User: The target is a glutaredoxin family protein from an unclassified Arthrobacter: MTGAVEVFCRTGCGKCSAVRRWLAGLGHPVRMHDVTRDPEAAKRLAELGFTTLPALLTPDGRASAGSDPRTLADQLPMLKTARTDTEPGAPR
The starting nanobody, numbered sequentially along its chain, is: EVQLVESGGGQVETGGSLRLSCQASGSIDDIIFRAWFRQRPGKEREFVATIGWRIGPTTYGSSVKGRFTISRDNAKSTVYLQMNSLKPEDTAVYYCYAFETSGSSWGQGTQVTVSS

Co-folded model of the target and the binder:
């Protein structure tokens, strides 16, 4: 569990499935929490203060909500890709 | 949009019991889960209990587990917090909370005071 990105989702959330796939593509272990069915997940989501799903909690303790990879990477430093840091041709 | 109305707060002596109610109205089908939070004097708002809106079990904050019980009456769109074995440290403003598909809603809060 150390090192996994936690994703809070609900039953029937297509955006949550997309986020899971994106994170797996980055090589991050992912743990999915369905707040519809798991009251511990609902408790944790409420304590984080987020009002929308999906919501992400990275192992460094940072949290953000949303489904857009660029926005999530801006909010959650652990999700910044090596492509961002090593992309050829980046303007100087 | 969901509106939440708390009731049932008041003053009670140590060891006593009190029951809070929170009735939801408006777009209640958007609710995913309901919860109670509290804010003790000088402290951050803290989690008390949660219950799934129409399905799912309950969970509790560690300081209230075994003493407080959250329940629901779906026909009245109401959740309850039964508070037993009350202690002075349970003195707080108690807030009802609903997490919805596109946001969340808070009640206005109800004061609970537990005297020595």
């Amino acid at each position: 569990m150390t090192g996994a990105v936690e994703v809070f989702c609900r039953t029937g959330c297509g955006k949550c499935s997309a986020v899971r796939r994106w994170l797996a593509g980055l090589g991050h272990p992912v743990r999915m929490h369905d707040v519809t069915r798991d009251p511990e997940a609902a408790k944790r989501l409420a304590e984080l203060g987020f009002t929308t799903l999906p919501a992400l909690l990275t192992p460094d303790g940072r949290a953000s909500a949303g489904s857009d990879p660029r926005t999530l990477a801006d909010q959650l430093p652990m999700l910044k890709t090596a492509r961002t840091d090593t992309e050829p041709g980046a303007p100087r | 949009e969901v509106q939440l109305v708390e009731s049932g707060g008041g003053q009670v002596e140590t060891g006593g019991s009190l029951r809070l109610s929170c009735q939801a109205s408006g777009s209640i089908d958007d609710i995913i889960f309901r919860a109670w939070f509290r804010q003790r004097p000088g402290k951050e708002r803290e989690f008390v209990a949660t219950i799934g809106w129409r399905i799912g079990p309950t969970t509790y904050g560690s300081s209230v587990k075994g003493r407080f019980t959250i329940s629901r009456d779906n026909a009245k769109s109401t959740v309850y917090l039964q508070m037993n074995s009350l202690k002075p440290e349970d003195t707080a403003v108690y807030y009802c909370y609903a997490f919805e598909t596109s946001g969340s809603s808070w009640g206005q809060g109800t004061q609970v005071t537990v005297s020595s």

Reply: Every structure and binding outcome here is a prediction from computation, and none is measured.

User: What does G103S do in the binder's CDR3?

Reply: Predicted affinity is essentially unchanged. The binder has no reliable placement on the target with either glycine or serine, so there are no contacts to compare. The starting design remains the template, the best design so far, on which each trial builds.

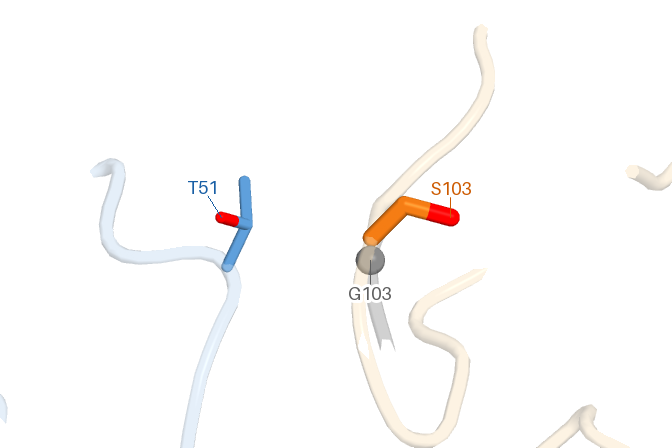
G103S near target T51, with the old side chain in gray, the new one in orange and target residues in blue. Here and below, any dashes link polar atoms that lie close in one sampled model; the text counts only contacts that most of the models share.

User: What about F33Y, in CDR1?

Reply: Predicted affinity decreases. Tyrosine adds a hydroxyl to the ring, but neither version docks convincingly, so contacts cannot explain the loss. The template keeps F33.

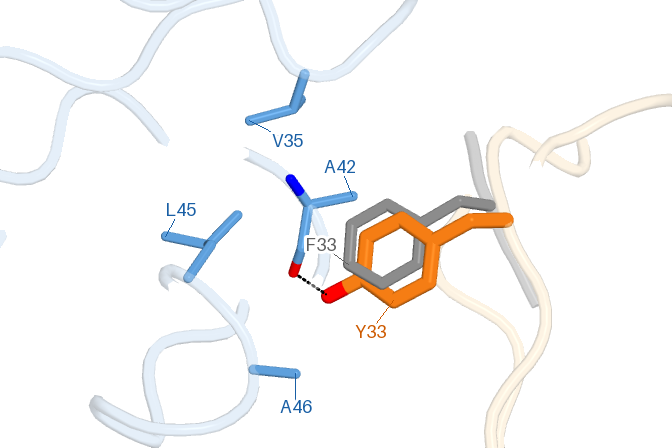
F33Y with target V35, A42, L45 and A46.

User: And T101D, in CDR3?

Reply: This substitution increases predicted affinity, and a defined binding pose emerges. Binder D101 lies against target R10 and forms a salt bridge with it, while its backbone hydrogen-bonds to that of target L53. Either interaction may help settle the loop, though this trial cannot separate them. T101D enters the template.

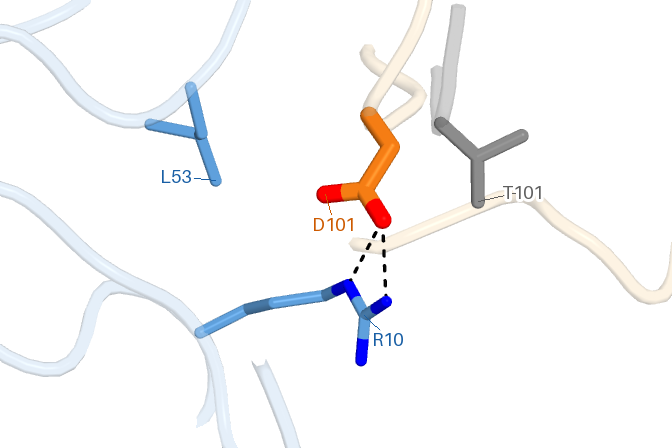
T101D with target R10 and L53.

User: How does I32K fare in CDR1?

Reply: Predicted affinity decreases sharply. Binder I32 rests against target R10 and V35, and with lysine the complex no longer has a dependable pose. Trading a branched hydrocarbon for a charged side chain plausibly disrupts that packing. I32 stays.

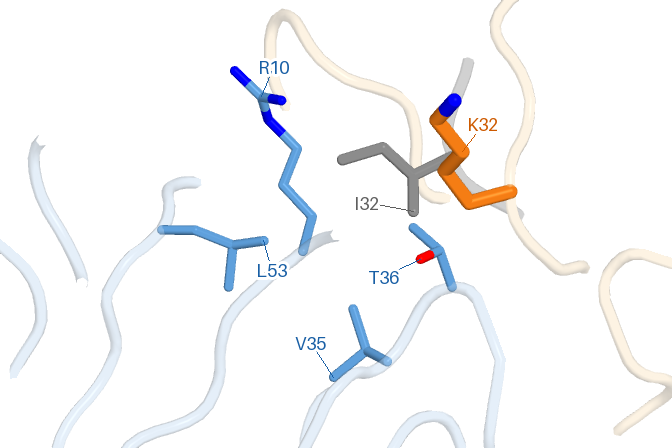
I32K with target R10, V35, T36 and L53.

User: What happens with the opposite charge, I32E?

Reply: Again there is a large decrease in predicted affinity. The pose becomes uncertain, even though glutamate could in principle pair with target R10. Since both charges do badly, the site probably needs nonpolar contact with target V35 and the hydrocarbon part of R10. The template is unchanged.

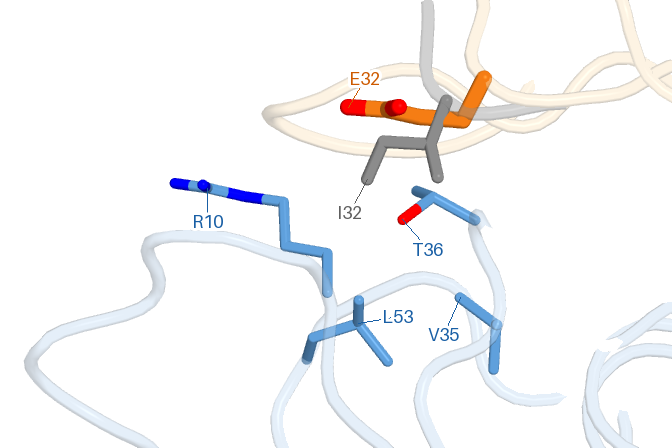
I32E with target R10, V35, T36 and L53.

User: What comes of S104I, in CDR3?

Reply: Predicted affinity increases substantially. Serine and isoleucine both touch target T51, and the backbone hydrogen bond between binder G103 and that threonine is lost. The likely explanation is that isoleucine covers the threonine with more nonpolar surface, outweighing the lost bond. S104I is carried forward.

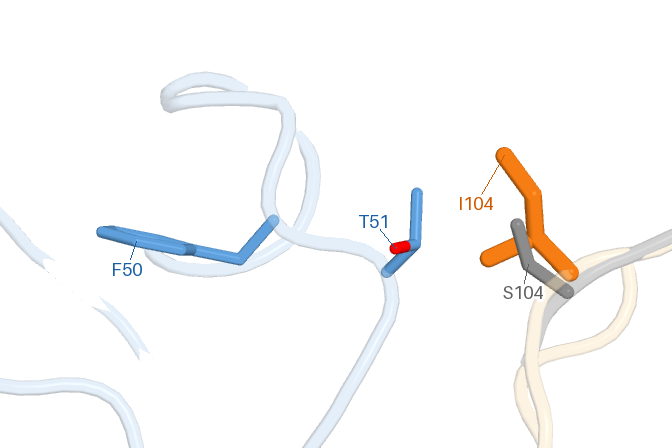
S104I with target F50 and T51.

User: What about F33I+D101L, spanning CDR1 and CDR3?

Reply: The pair decreases predicted affinity. Binder F33 nestles among target V35, A42, L45 and A46, whereas isoleucine reaches only A42. Binder L101 still touches target R10 but cannot form the salt bridge, and binder I32 loses contact with that arginine. Poorer filling of the hydrophobic patch is a plausible cause, but the two substitutions are not separated here. Neither is kept.

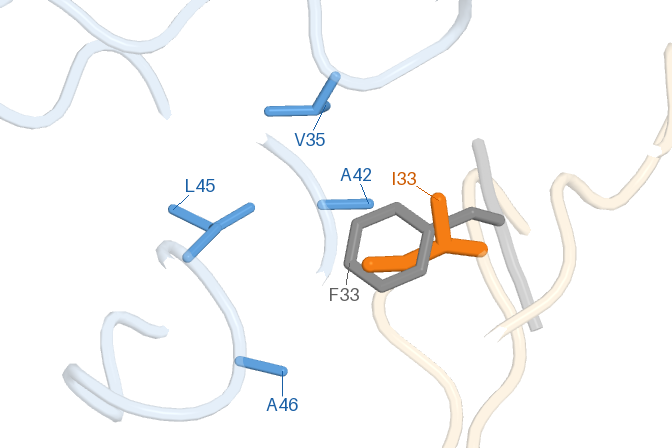
The F33I substitution of the pair, with target V35, A42, L45 and A46.

User: And D101G alone?

Reply: Predicted affinity holds about level. Glycine gives up the packing and salt bridge with target R10, but backbone hydrogen bonds return between binder position 101 and target L53, and between binder G103 and target T51. These may compensate, which suggests the salt bridge is dispensable. The template retains D101.

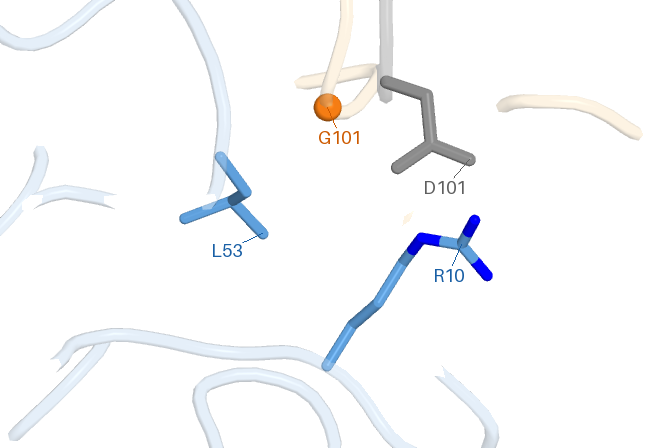
D101G with target R10 and L53.

User: How does F33M compare with the template?

Reply: It brings a steep decrease in predicted affinity. Methionine keeps the contacts with target A42 and A46 but loses V35 and L45, and binder T50 in CDR2 comes away from target P39. A flexible chain seems unable to fill this patch as the broad, rigid phenyl ring does, even though both are hydrophobic. F33 remains.

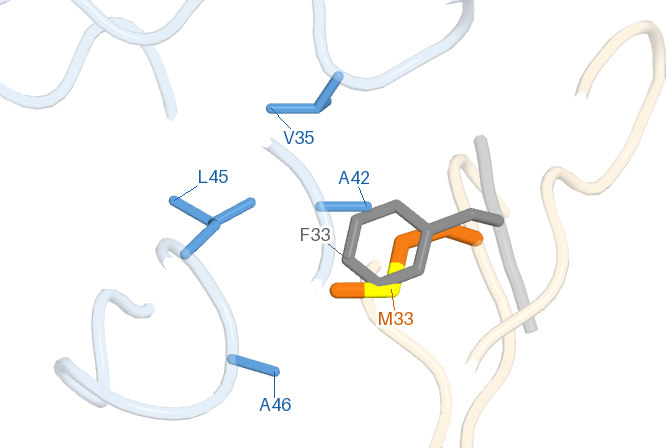
F33M with target V35, A42, L45 and A46.

User: What does G52L do in CDR2?

Reply: Predicted affinity increases. Glycine has no lasting contact with the target, while leucine lies along target R37, D38 and P39, where a loop leads into a helix. Binder I32 also gains contacts with target V35 and T36, and binder I55 with target R37. Leucine probably fills an empty space and helps the neighboring residues sit closer. G52L joins the template.

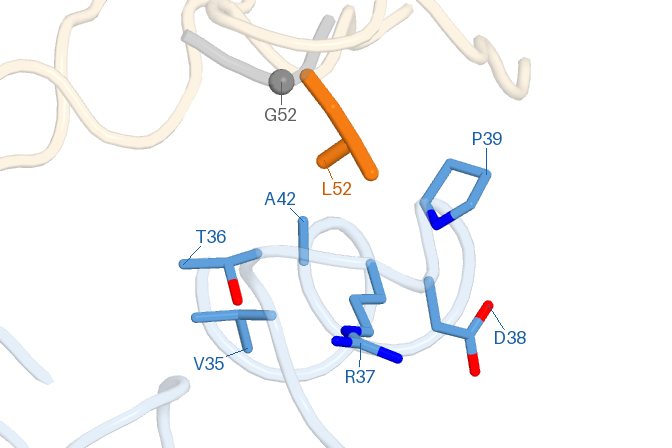
G52L with target V35, T36, R37, D38, P39 and A42.

User: And I55Q, in the same loop?

Reply: There is no clear change in predicted affinity. Binder I55 leans on target R37, whereas glutamine only grazes target T36. The isoleucine contact therefore appears to contribute little, although I55 stays in the template.

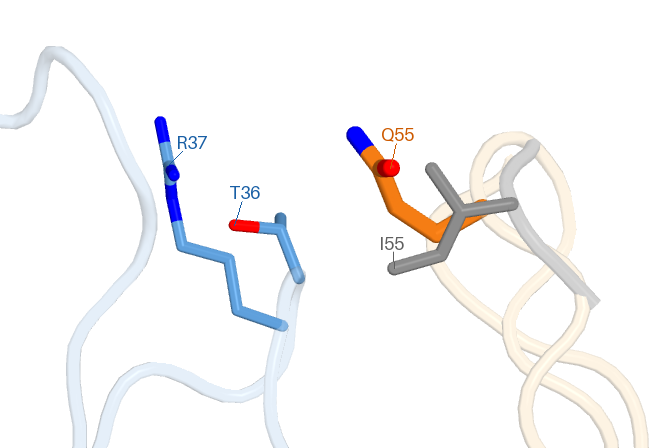
I55Q with target T36 and R37.

User: What is the result of I32L+P57G, in CDR1 and CDR2?

Reply: Together they increase predicted affinity. At binder position 32, leucine keeps the contact with target T36 and exchanges V35 for R10. At binder position 57, proline sits against target P39, which glycine only brushes. Leucine preserves nonpolar character in a different shape, and glycine may let CDR2 relax, but neither can be credited alone. Both pass into the template.

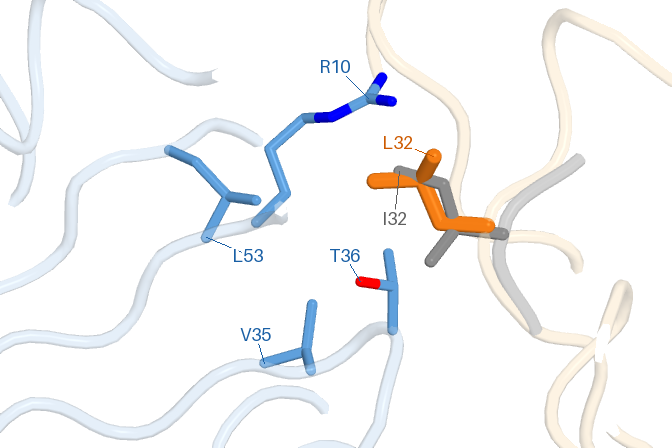
The I32L substitution of the pair, with target R10, V35, T36 and L53.

User: What about D101V?

Reply: Predicted affinity stays much the same. Valine still contacts target R10, without the salt bridge. As with glycine, losing the charge has no evident cost, so the earlier gain from T101D is hard to attribute to charge pairing alone. D101 is retained.

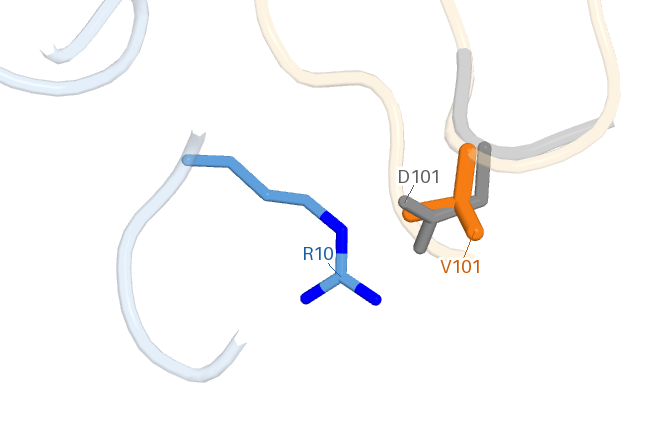
D101V with target R10.

User: How does R54K fare in CDR2?

Reply: It leaves predicted affinity about where it is. Neither arginine nor lysine makes persistent contact with the target, and the positive charge is preserved, so little changes at the interface. The template keeps R54.

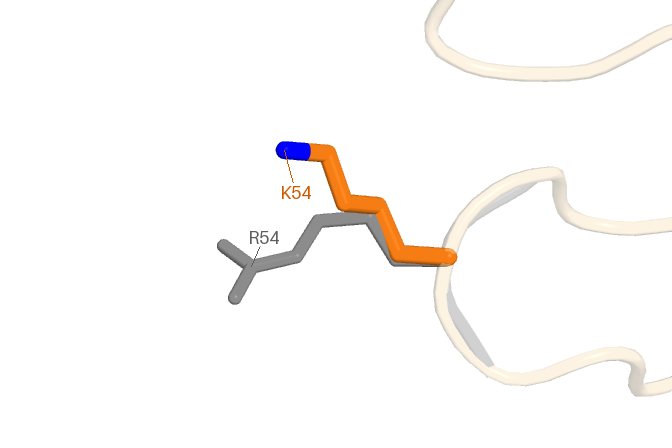
R54K, with no target residue close enough to draw.

User: And R54K+E100M, which adds a substitution in CDR3?

Reply: Predicted affinity shows no real shift. Binder position 54 stays clear of the target. Binder E100 has no stable contact either, and methionine only skims target T51, apparently too lightly to matter. The pair is not adopted.

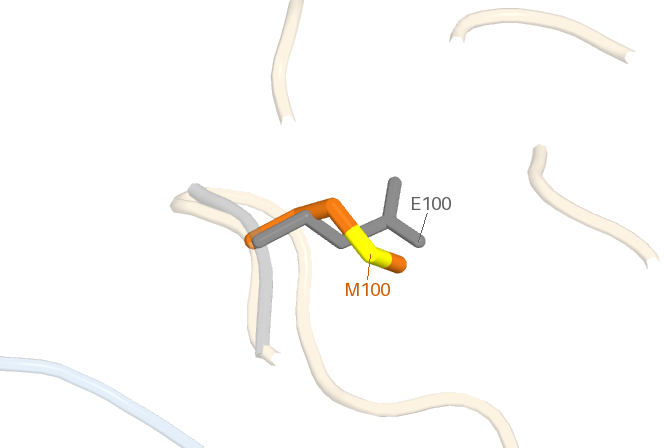
The E100M substitution of the pair, with no target residue close enough to draw.

User: What does I104L do?

Reply: The trial is neutral for predicted affinity. Leucine rests on target T51 just as isoleucine does. Set beside the gain over serine, this suggests that nonpolar bulk matters more here than the exact branching. I104 stays.

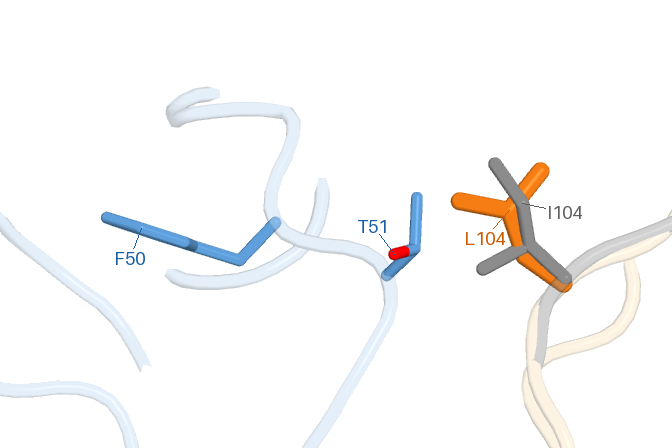
I104L with target F50 and T51.

User: What about E100M by itself?

Reply: Predicted affinity is again about the same. Methionine makes only glancing contact with target T51, where glutamate has none that lasts. This agrees with the paired trial and suggests that binder position 100 is peripheral. The template keeps E100.

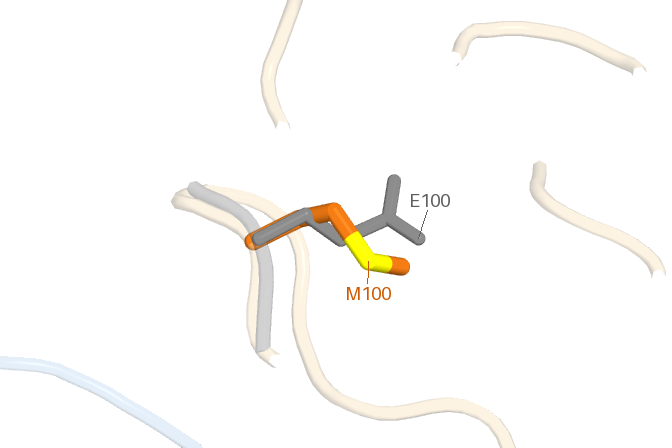
E100M, with no target residue close enough to draw.

User: Which design is best overall, and what does this target want from a binder?

Reply: The best is the template carrying I32L+G52L+P57G+T101D+S104I. It has a confidently modelled interface and a large increase in predicted affinity over the start. Its sequence is: EVQLVESGGGQVETGGSLRLSCQASGSIDDILFRAWFRQRPGKEREFVATILWRIGGTTYGSSVKGRFTISRDNAKSTVYLQMNSLKPEDTAVYYCYAFEDSGISWGQGTQVTVSS

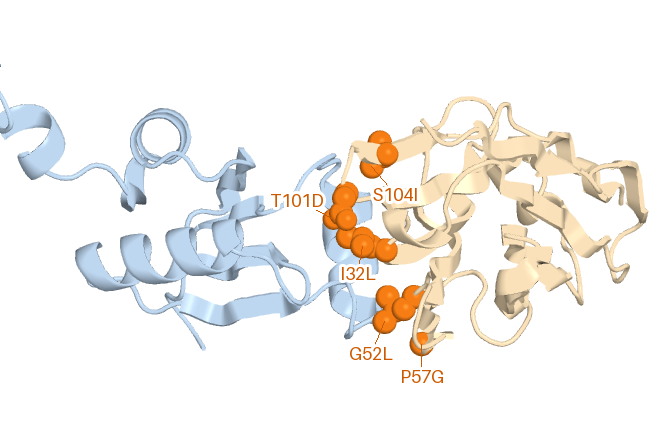
The final complex, with the target in pale blue, the binder in pale orange and the side chains that differ from the start as orange spheres.

The predictions favor a well-fitted, mostly nonpolar surface against the target helix running from P39 to E47 and the loops around it. Binder position 33 is best as phenylalanine, spanning target V35, A42, L45 and A46. Position 32 suits leucine or isoleucine, near target R10 and T36. Leucine at binder 52 covers target R37 through P39, and isoleucine or leucine at binder 104 covers target T51.

Other binder residues support the modelled interface, though no trial varies them. F99 meets target L45, T51, T52 and L53, while Y97 and framework F37 meet target A46. Framework F47 lies against target K43 and E47. In CDR2, binder T50 touches target P39, and binder T59 hydrogen-bonds to target E40.

Aspartate at binder 101 is favored over the starting threonine and pairs with target R10, but glycine and valine are predicted to serve about as well. Binder positions 54, 55 and 100 tolerate the substitutions tried, and glycine at 57 is supported only in combination with I32L. The predictions argue for avoiding a charge of either sign at binder 32, replacement of the phenyl ring at 33, and a return to glycine at 52 or serine at 104.